User: The target is small ribosomal subunit protein bS6.

Target sequence: MQVYELGYLILPSIPEDGLSGVVEKIKGIIGKGGGQELDSESPVRQDLAYTMGKTIGASRYVVNDAYIGWVKFEAEPDATAAIKEGVEKVDEVLRLLIIKAPRKTSFTFAQARQKVEAKNETVTEGAPEEAAAVIE

Starting binder: MSEDELNFLYMYGFFQIMKKLMEKFEEYLAKEYPNPPPVNPDDPDFDEEEFEKAARKFLREYFSQQ

Backbone model:
């Protein structure tokens, strides 16, 4: 058994009161694949740096924001491929990633956002951003 | 930087969250590689293992600067 995190993006077209249903689908697939949930964070809406697309049936969706969340679970290493394939089939899921993770949760996406924002603020205060200065 | 902190920052990069962070990562790749690897998972040449290795190295260096 190894500890993993499944990070995911959910399409922004999903209403906030429908997000728990999508999260339960993801958790159900993990459980069916032999994973045992350890921890998770409710999805939060985030802007994307670049647009992303997904094709569902005959329709193409292109978005510039998404809901980001994660589920930490314990599973055999050979179960992760089936879990990934199962979650990839969920229409509401725009993207996902499975990585090895420590068992104890000591950080979250909310804290990651704060850390990135703090770094960008200190870098930009004394001078224009390199890319922004070029773009003017 | 703890492993858990690095994991969440890496997932931000993989999911292309926050434009300024992604721009800094692309600048880093341009310096480190004569032919920088693609950063978009939808690119047919995208290599997740190569992306992860480069992204984790970048994030450790970027957030260790004072």
């Amino acid at each position: 058994m190894q500890v993993y995190e499944l990070g995911y993006l959910i399409l922004p077209s999903i209403p906030e009161d429908g997000l728990s249903g999508v999260v339960e689908k993801i958790k159900g697939i993990i459980g069916k694949g032999g994973g045992q949930e350890l921890d998770s964070e409710s999805p939060v809406r985030q802007d994307l740096a670049y647009t992303m697309g997904k094709t569902i049936g005959a329709s193409r969706y292109v978005v510039n924001d998404a809901y980001i969340g994660w589920v930490k679970f314990e599973a055999e290493p050979d179960a992760t491929a089936a879990i990934k394939e199962g979650v990839e089939k969920v229409d509401e899921v725009l993207r996902l990633l499975i990585i090895k993770a420590p068992r104890k949760t000591s950080f979250t996406f909310a804290q990651a956002r704060q850390k990135v924002e703090a770094k960008n603020e200190t870098v930009t205060e004394g001078a224009p951003e390199e890319a922004a200065a070029v773009i003017e | 930087m703890s492993e858990d902190e690095l994991n969440f920052l890496y997932m931000y990069g993989f999911f292309q969250i926050m434009k300024k962070l992604m721009e800094k990562f692309e600048e880093y790749l341009a310096k480190e590689y004569p032919n920088p690897p693609p950063v978009n998972p939808d690119d047919p040449d995208f290599d997740e293992e190569e992306f992860e290795k480069a992204a984790r190295k970048f994030l450790r260096e970027y957030f260790s600067q004072q």

Model: All structures and binding effects discussed here are inferred by computation, not measured.

User: The first step is E5V/L9V/Y12F/Q16H. On the target, Lys115 forms a salt bridge with binder Glu5, Ala112 meets binder Leu9, and the Phe109 and Ala49 backbones hydrogen-bond to binder Tyr12 and Gln16, respectively. What happens?

Model: The variant scores far below the starting design, which remains the baseline. No reliable bound arrangement emerges. Removing the charge of Glu5 and the hydroxyl of Tyr12 may contribute, but the mutations cannot be judged separately.

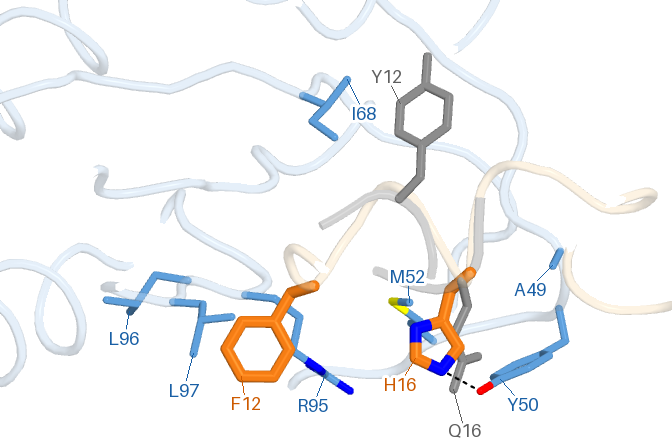
Q16H and Y12F near target Ala49, Met52 and Ile68, with old side chains gray, new ones orange and target residues blue. Dashes in these pictures mark polar contacts in a single prediction; the text follows the consensus of the predictions, so the two can differ.

User: What about E5M/L9Y/Y12F/Q65W? It alters the same three first-helix positions, plus binder Gln65, whose backbone hydrogen-bonds to target Lys119.

Model: This is also predicted to weaken binding greatly. The binder's placement is too uncertain for contacts to explain why.

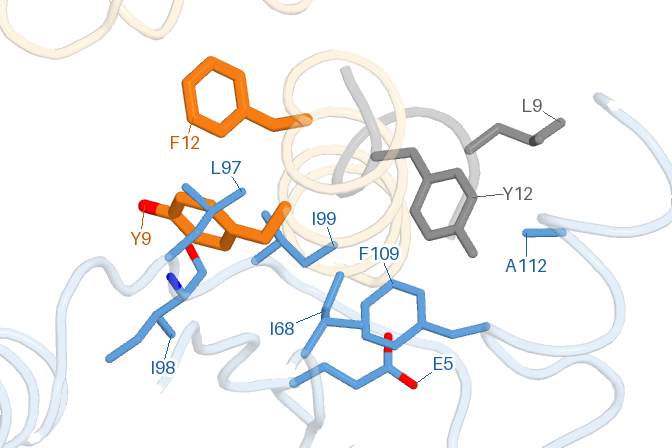
Y12F and L9Y, superimposed on the baseline pose, near target Ile68, Phe109 and Ala112.

User: And Y12I alone? Besides its hydrogen bond, binder Tyr12 rests against target Ile68, Phe109 and Arg113.

Model: It scores above the baseline and replaces it. Ile12 gives up the hydrogen bond and nestles against target Phe109, Ala112 and Arg113. This face of the target helix seems to suit a compact hydrophobic side chain better than a long aromatic one.

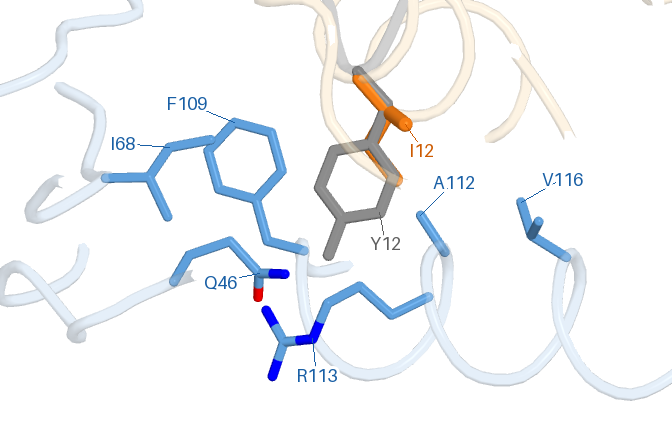
Y12I among target Ile68, Phe109, Ala112 and Arg113.

User: Next is F8A/M18D/E26R. Binder Phe8 lies against target Trp70, Phe107 and Phe109, binder loop residue Met18 meets target Arg113, Val116 and Glu117, and binder Glu26 hydrogen-bonds to target Tyr50.

Model: Together these are predicted to strengthen binding, and all are carried forward. Asp18 stays against target Val116 and adds a hydrogen bond to target Asn120, while Ala8 and Arg26 only graze the surface. The new bond may help offset the lost packing, though this step does not isolate it.

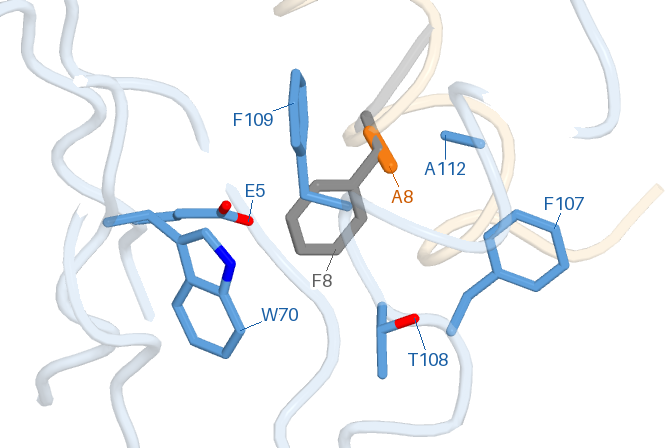
F8A beside target Trp70, Phe107 and Phe109.

User: What does Q65E do, at the binder position bonded to target Lys119?

Model: Predicted binding is essentially unchanged, and the baseline keeps Gln65. Glutamate makes the same backbone hydrogen bond, which probably explains why the swap matters little.

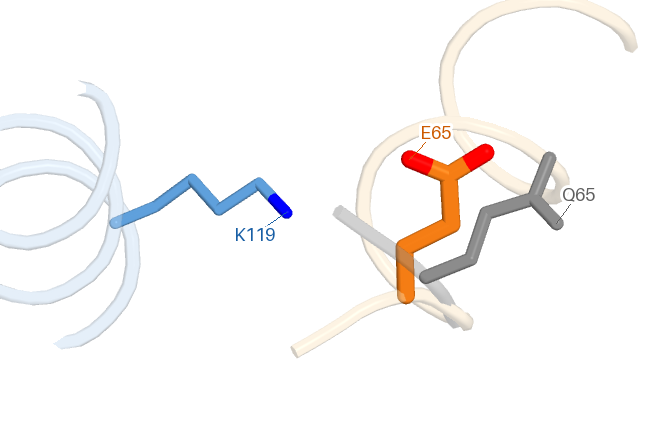
Q65E beside target Lys119.

User: How about D18Q? Binder Asp18 touches target Val116 and hydrogen-bonds to target Asn120.

Model: That scores far below the baseline. Gln18 retains the Val116 contact but loses the hydrogen bond, and binder Met11 and Ile12 lose packing. Aspartate's short reach and negative charge seem better suited to this site near target Arg113.

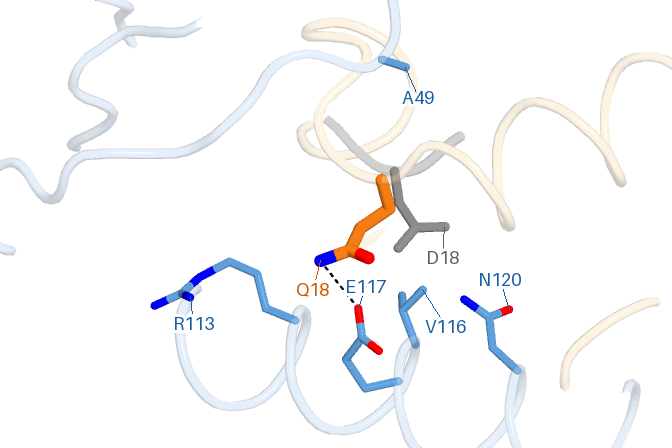
D18Q near target Arg113, Val116 and Asn120.

User: Consider I12Y/F14Y/I17A/R26V. Binder Ile12 sits against the target helix, and binder Phe14 against target Leu97. Binder Ile17 meets target Gln46 and Phe109, while binder Arg26 brushes target Tyr50.

Model: The combination is predicted to weaken binding. Tyr12 and the Ala17 backbone both hydrogen-bond to target Gln46, but position 17 no longer reaches target Phe109. The added polar contacts may not repay the lost hydrophobic packing.

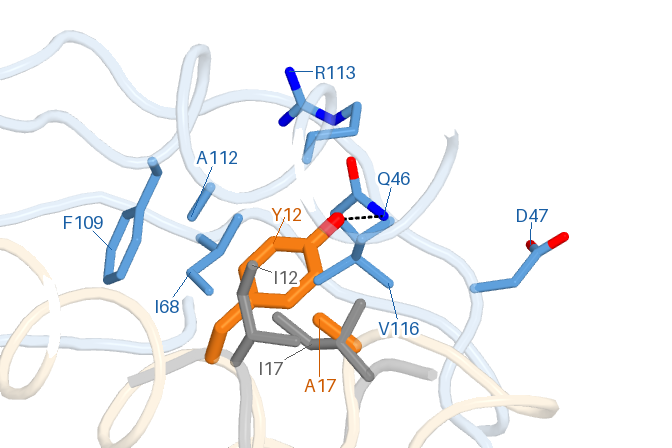
I12Y and I17A near target Gln46, Phe109 and Arg113.

User: And F14Y/R56V/F63W? Binder Phe14 touches target Leu97. In the binder's third helix, Arg56 skims target Ile99 and Phe63 covers target Lys115, Val116 and Lys119.

Model: It scores below the baseline. Tyr14 keeps its contact, Val56 has no lasting one, and Trp63 loses target Lys115 while gaining a backbone hydrogen bond to Lys119. Binder Leu9, Ile12 and Leu21 also lose contacts along that target helix, so the bulkier ring may disturb their fit.

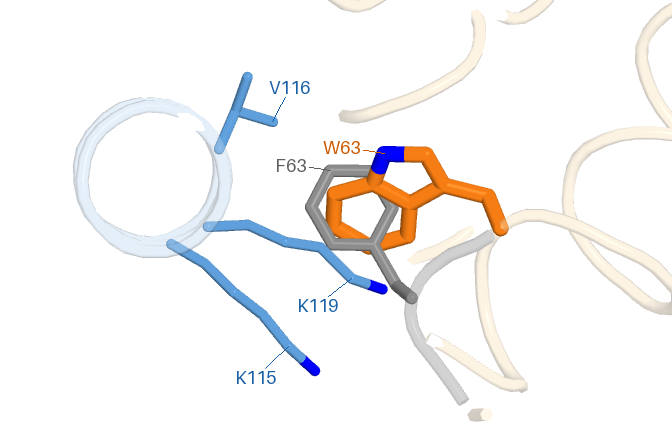
F63W beside target Lys115, Val116 and Lys119.

User: What if I12Y is made alone? Binder Ile12 currently touches target Phe109, Ala112, Arg113 and Val116.

Model: Restoring tyrosine is predicted to weaken binding sharply. Both Tyr12 and binder Ile17 lose contact with target Phe109, supporting the idea that a compact residue at 12 lets this hydrophobic cluster close.

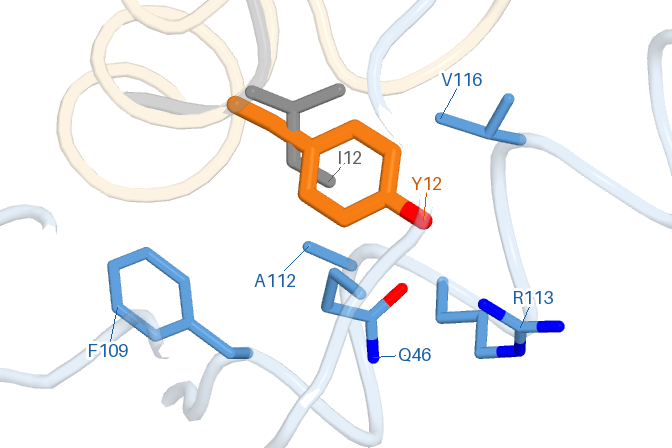
I12Y among target Phe109, Ala112, Arg113 and Val116.

User: Next comes F15Y/I17H/K20F. Binder Phe15 lies across the target's strands, including Gly7, Leu9, Ile68 and Leu97. Binder Ile17 touches target Phe109, and binder Lys20 hydrogen-bonds to target Thr124.

Model: This variant scores far below the baseline. Tyr15 keeps only target Gly7 and Leu97, His17 shifts to bond with target Tyr50 and Arg95, and Phe20 cannot make lysine's hydrogen bond. A hydroxyl may fit poorly in the snug site at 15, although any of these mutations could contribute.

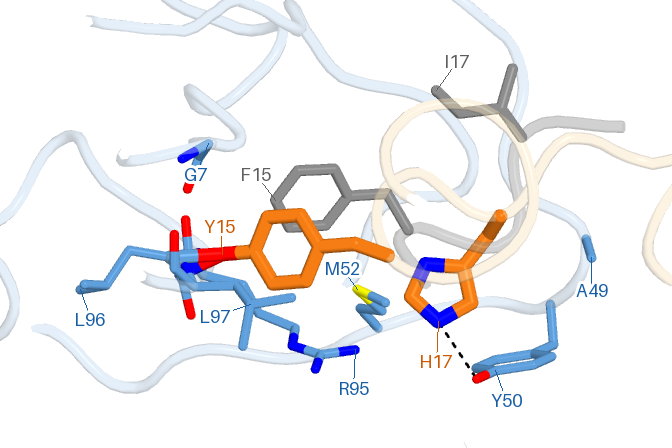
F15Y and I17H near target Gly7, Tyr50, Arg95 and Leu97.

User: What about I17S/R26V/N40D/E52Q? Binder Ile17 meets target Gln46 and Phe109. Binder Arg26 and Glu52 graze target Tyr50 and Ile99, respectively, and binder Asn40 has no persistent partner.

Model: These are predicted to weaken binding greatly. Ser17 merely brushes target Ala49, and the other positions still make little or no contact. Losing the hydrophobic side chain at 17 is the likeliest cause.

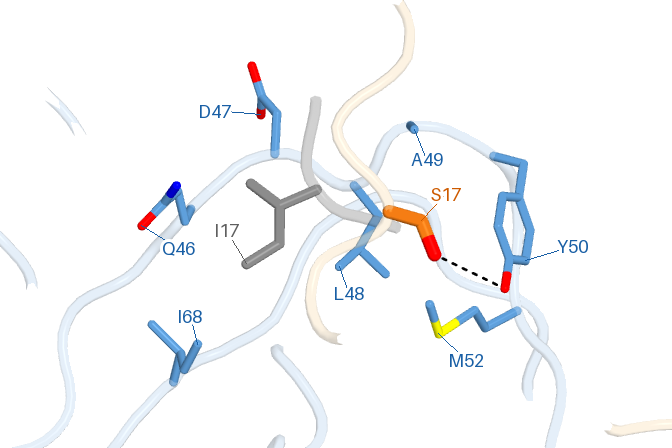
I17S near target Gln46, Leu48 and Ala49.

User: How does F14L fare? Binder Phe14 leans on target Leu97 in a strand.

Model: It scores far below the baseline. Leu14 makes no stable target contact, suggesting that hydrophobicity alone is insufficient without the reach and flat face of a ring.

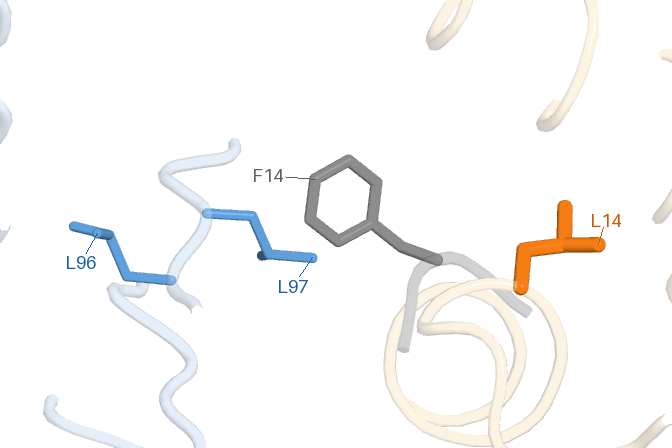
F14L beside target Leu96 and Leu97.

User: And I17G, at the binder loop position touching target Gln46 and Phe109?

Model: Glycine is predicted to weaken binding severely. Its backbone hydrogen-bonds to that of target Ala49, but the side-chain packing disappears. A more flexible loop may also cost more to hold in place.

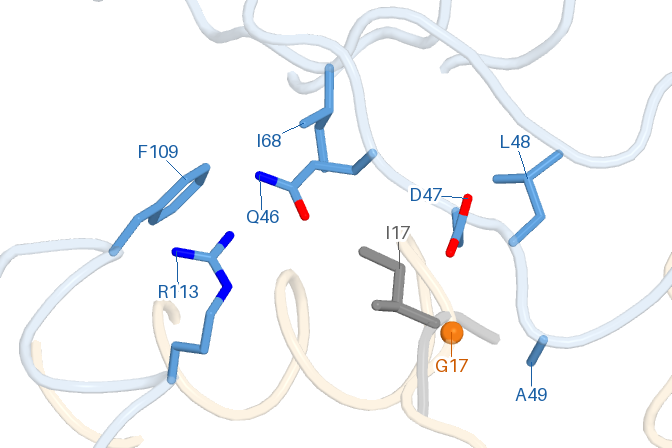
I17G near target Gln46, Ala49 and Phe109.

User: What follows from S2Q/L9K/I12S? Binder Ser2 skims target Ser106, while binder Leu9 and Ile12 lie along the target helix around Ala112.

Model: The result scores far below the baseline. Lys9 finds no steady partner, Ser12 only grazes target Phe109, and binder Glu5 loses its salt bridge to target Lys115. Polar residues probably cover this patch poorly, and the helix's positive charges may repel lysine.

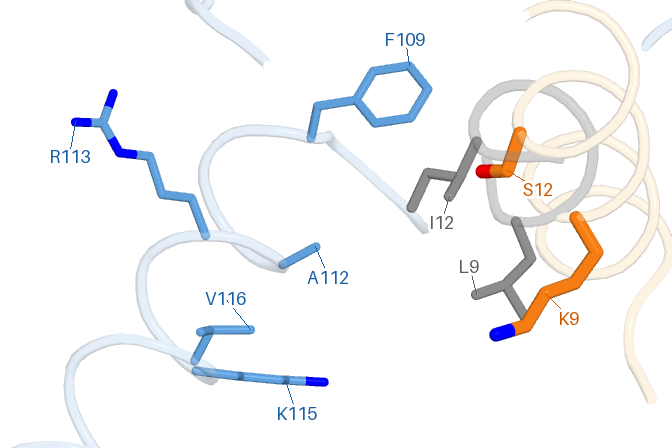
I12S and L9K near target Phe109, Ala112 and Lys115.

User: Take Y10G/D42Q/E52F. Binder Tyr10 rests on target Ile99, which binder Glu52 lightly touches, and binder Asp42 forms a salt bridge with target Arg95.

Model: This set is predicted to weaken binding. Phe52 gains packing on target Leu97 and Ile99, but Gly10 loses contact and Gln42 gives up the salt bridge. Those losses, perhaps with glycine loosening the first helix, appear to outweigh the gain.

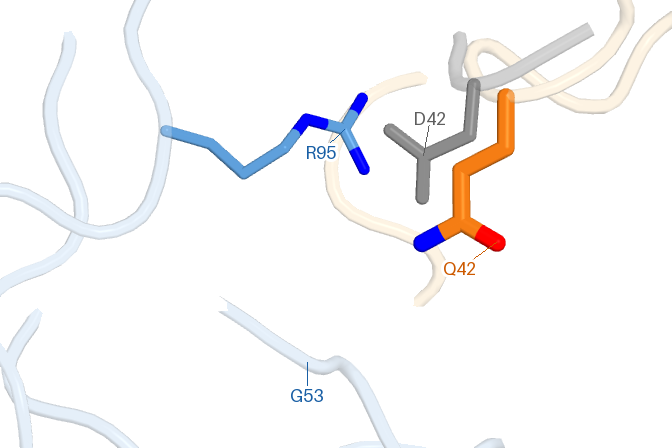
D42Q near target Gly53 and Arg95.

User: What about A8F/G13T/F14Y/I17L? Binder Ala8 brushes target Phe107, binder Gly13 has no regular partner, and binder Phe14 and Ile17 meet target Leu97 and Phe109, respectively.

Model: It scores above the baseline and takes its place. Phe8 again lies against target Trp70, Phe107, Thr108 and Phe109. Leu17 keeps the Phe109 contact and adds a backbone hydrogen bond to target Arg113, Tyr14 stays on target Leu97, and Thr13 remains unengaged. Refilling the aromatic site plausibly helps, but no mutation can be credited alone.

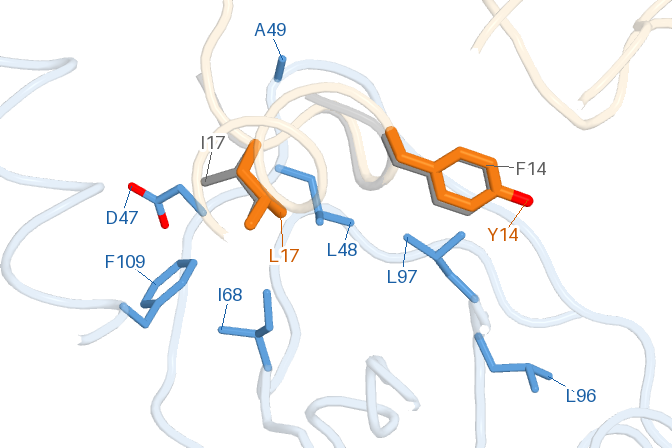
I17L and F14Y near target Ile68, Leu97 and Phe109.

User: And D4S/F8A/K24R? Binder Asp4 forms a salt bridge with target Lys72 and hydrogen-bonds to the target backbone at Ser106 and Phe107. Binder Phe8 fills the aromatic site, and binder Lys24 grazes target Val123.

Model: These mutations are predicted to weaken binding and are not kept. Ser4 preserves the hydrogen bonds but not the salt bridge, and Ala8 makes only glancing contacts. Closer packing of Arg24 on target Val123 apparently cannot compensate.

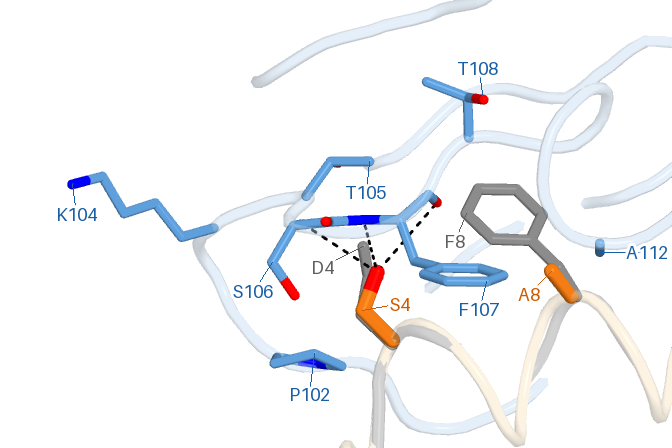
D4S and F8A near target Pro102, Ser106 and Phe107.

User: Which design comes out best overall?

Model: The one from step 16, which scores far above the start and differs from it by Y12I/G13T/F14Y/I17L/M18D/E26R.

Its sequence: MSEDELNFLYMITYFQLDKKLMEKFREYLAKEYPNPPPVNPDDPDFDEEEFEKAARKFLREYFSQQ

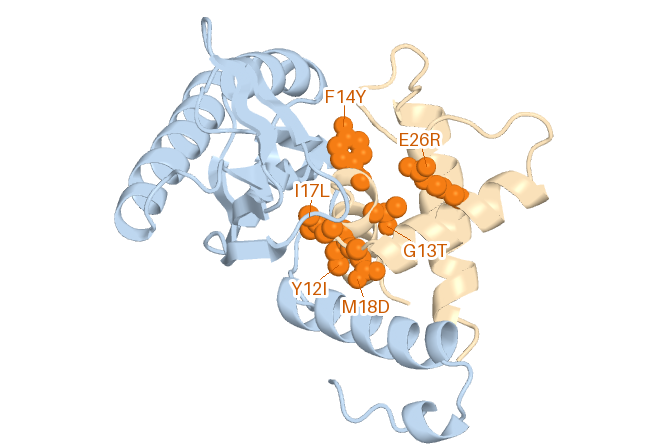
The final complex, with the target pale blue, the binder pale orange and side chains that differ from the start as orange spheres.

User: What does this target want from a binder?

Model: The predictions favor a hydrophobic first helix and adjoining loop that bridge the target's strands and its helix beginning near Phe109. Single mutations give the clearest guidance: isoleucine over tyrosine at binder position 12, an aromatic ring at 14 to reach target Leu97, a side chain such as isoleucine over glycine at 17, and aspartate over glutamine at 18. In the best model, Asp18 pairs with both target Arg113 and Asn120.

Combined mutations suggest, less firmly, leucine at binder position 9, tyrosine at 10, phenylalanine at 15, and acidic residues at 4, 5 and 42 facing target Lys72, Lys115 and Arg95. Leucine also appears to suit 17. Phenylalanine fills the site at 8 more fully, although alanine there is part of one improved variant.

The predictions disfavor small or polar replacements at binder positions 9, 12 and 17, and giving up hydrophobic packing on target Phe109 in exchange for extra hydrogen bonds.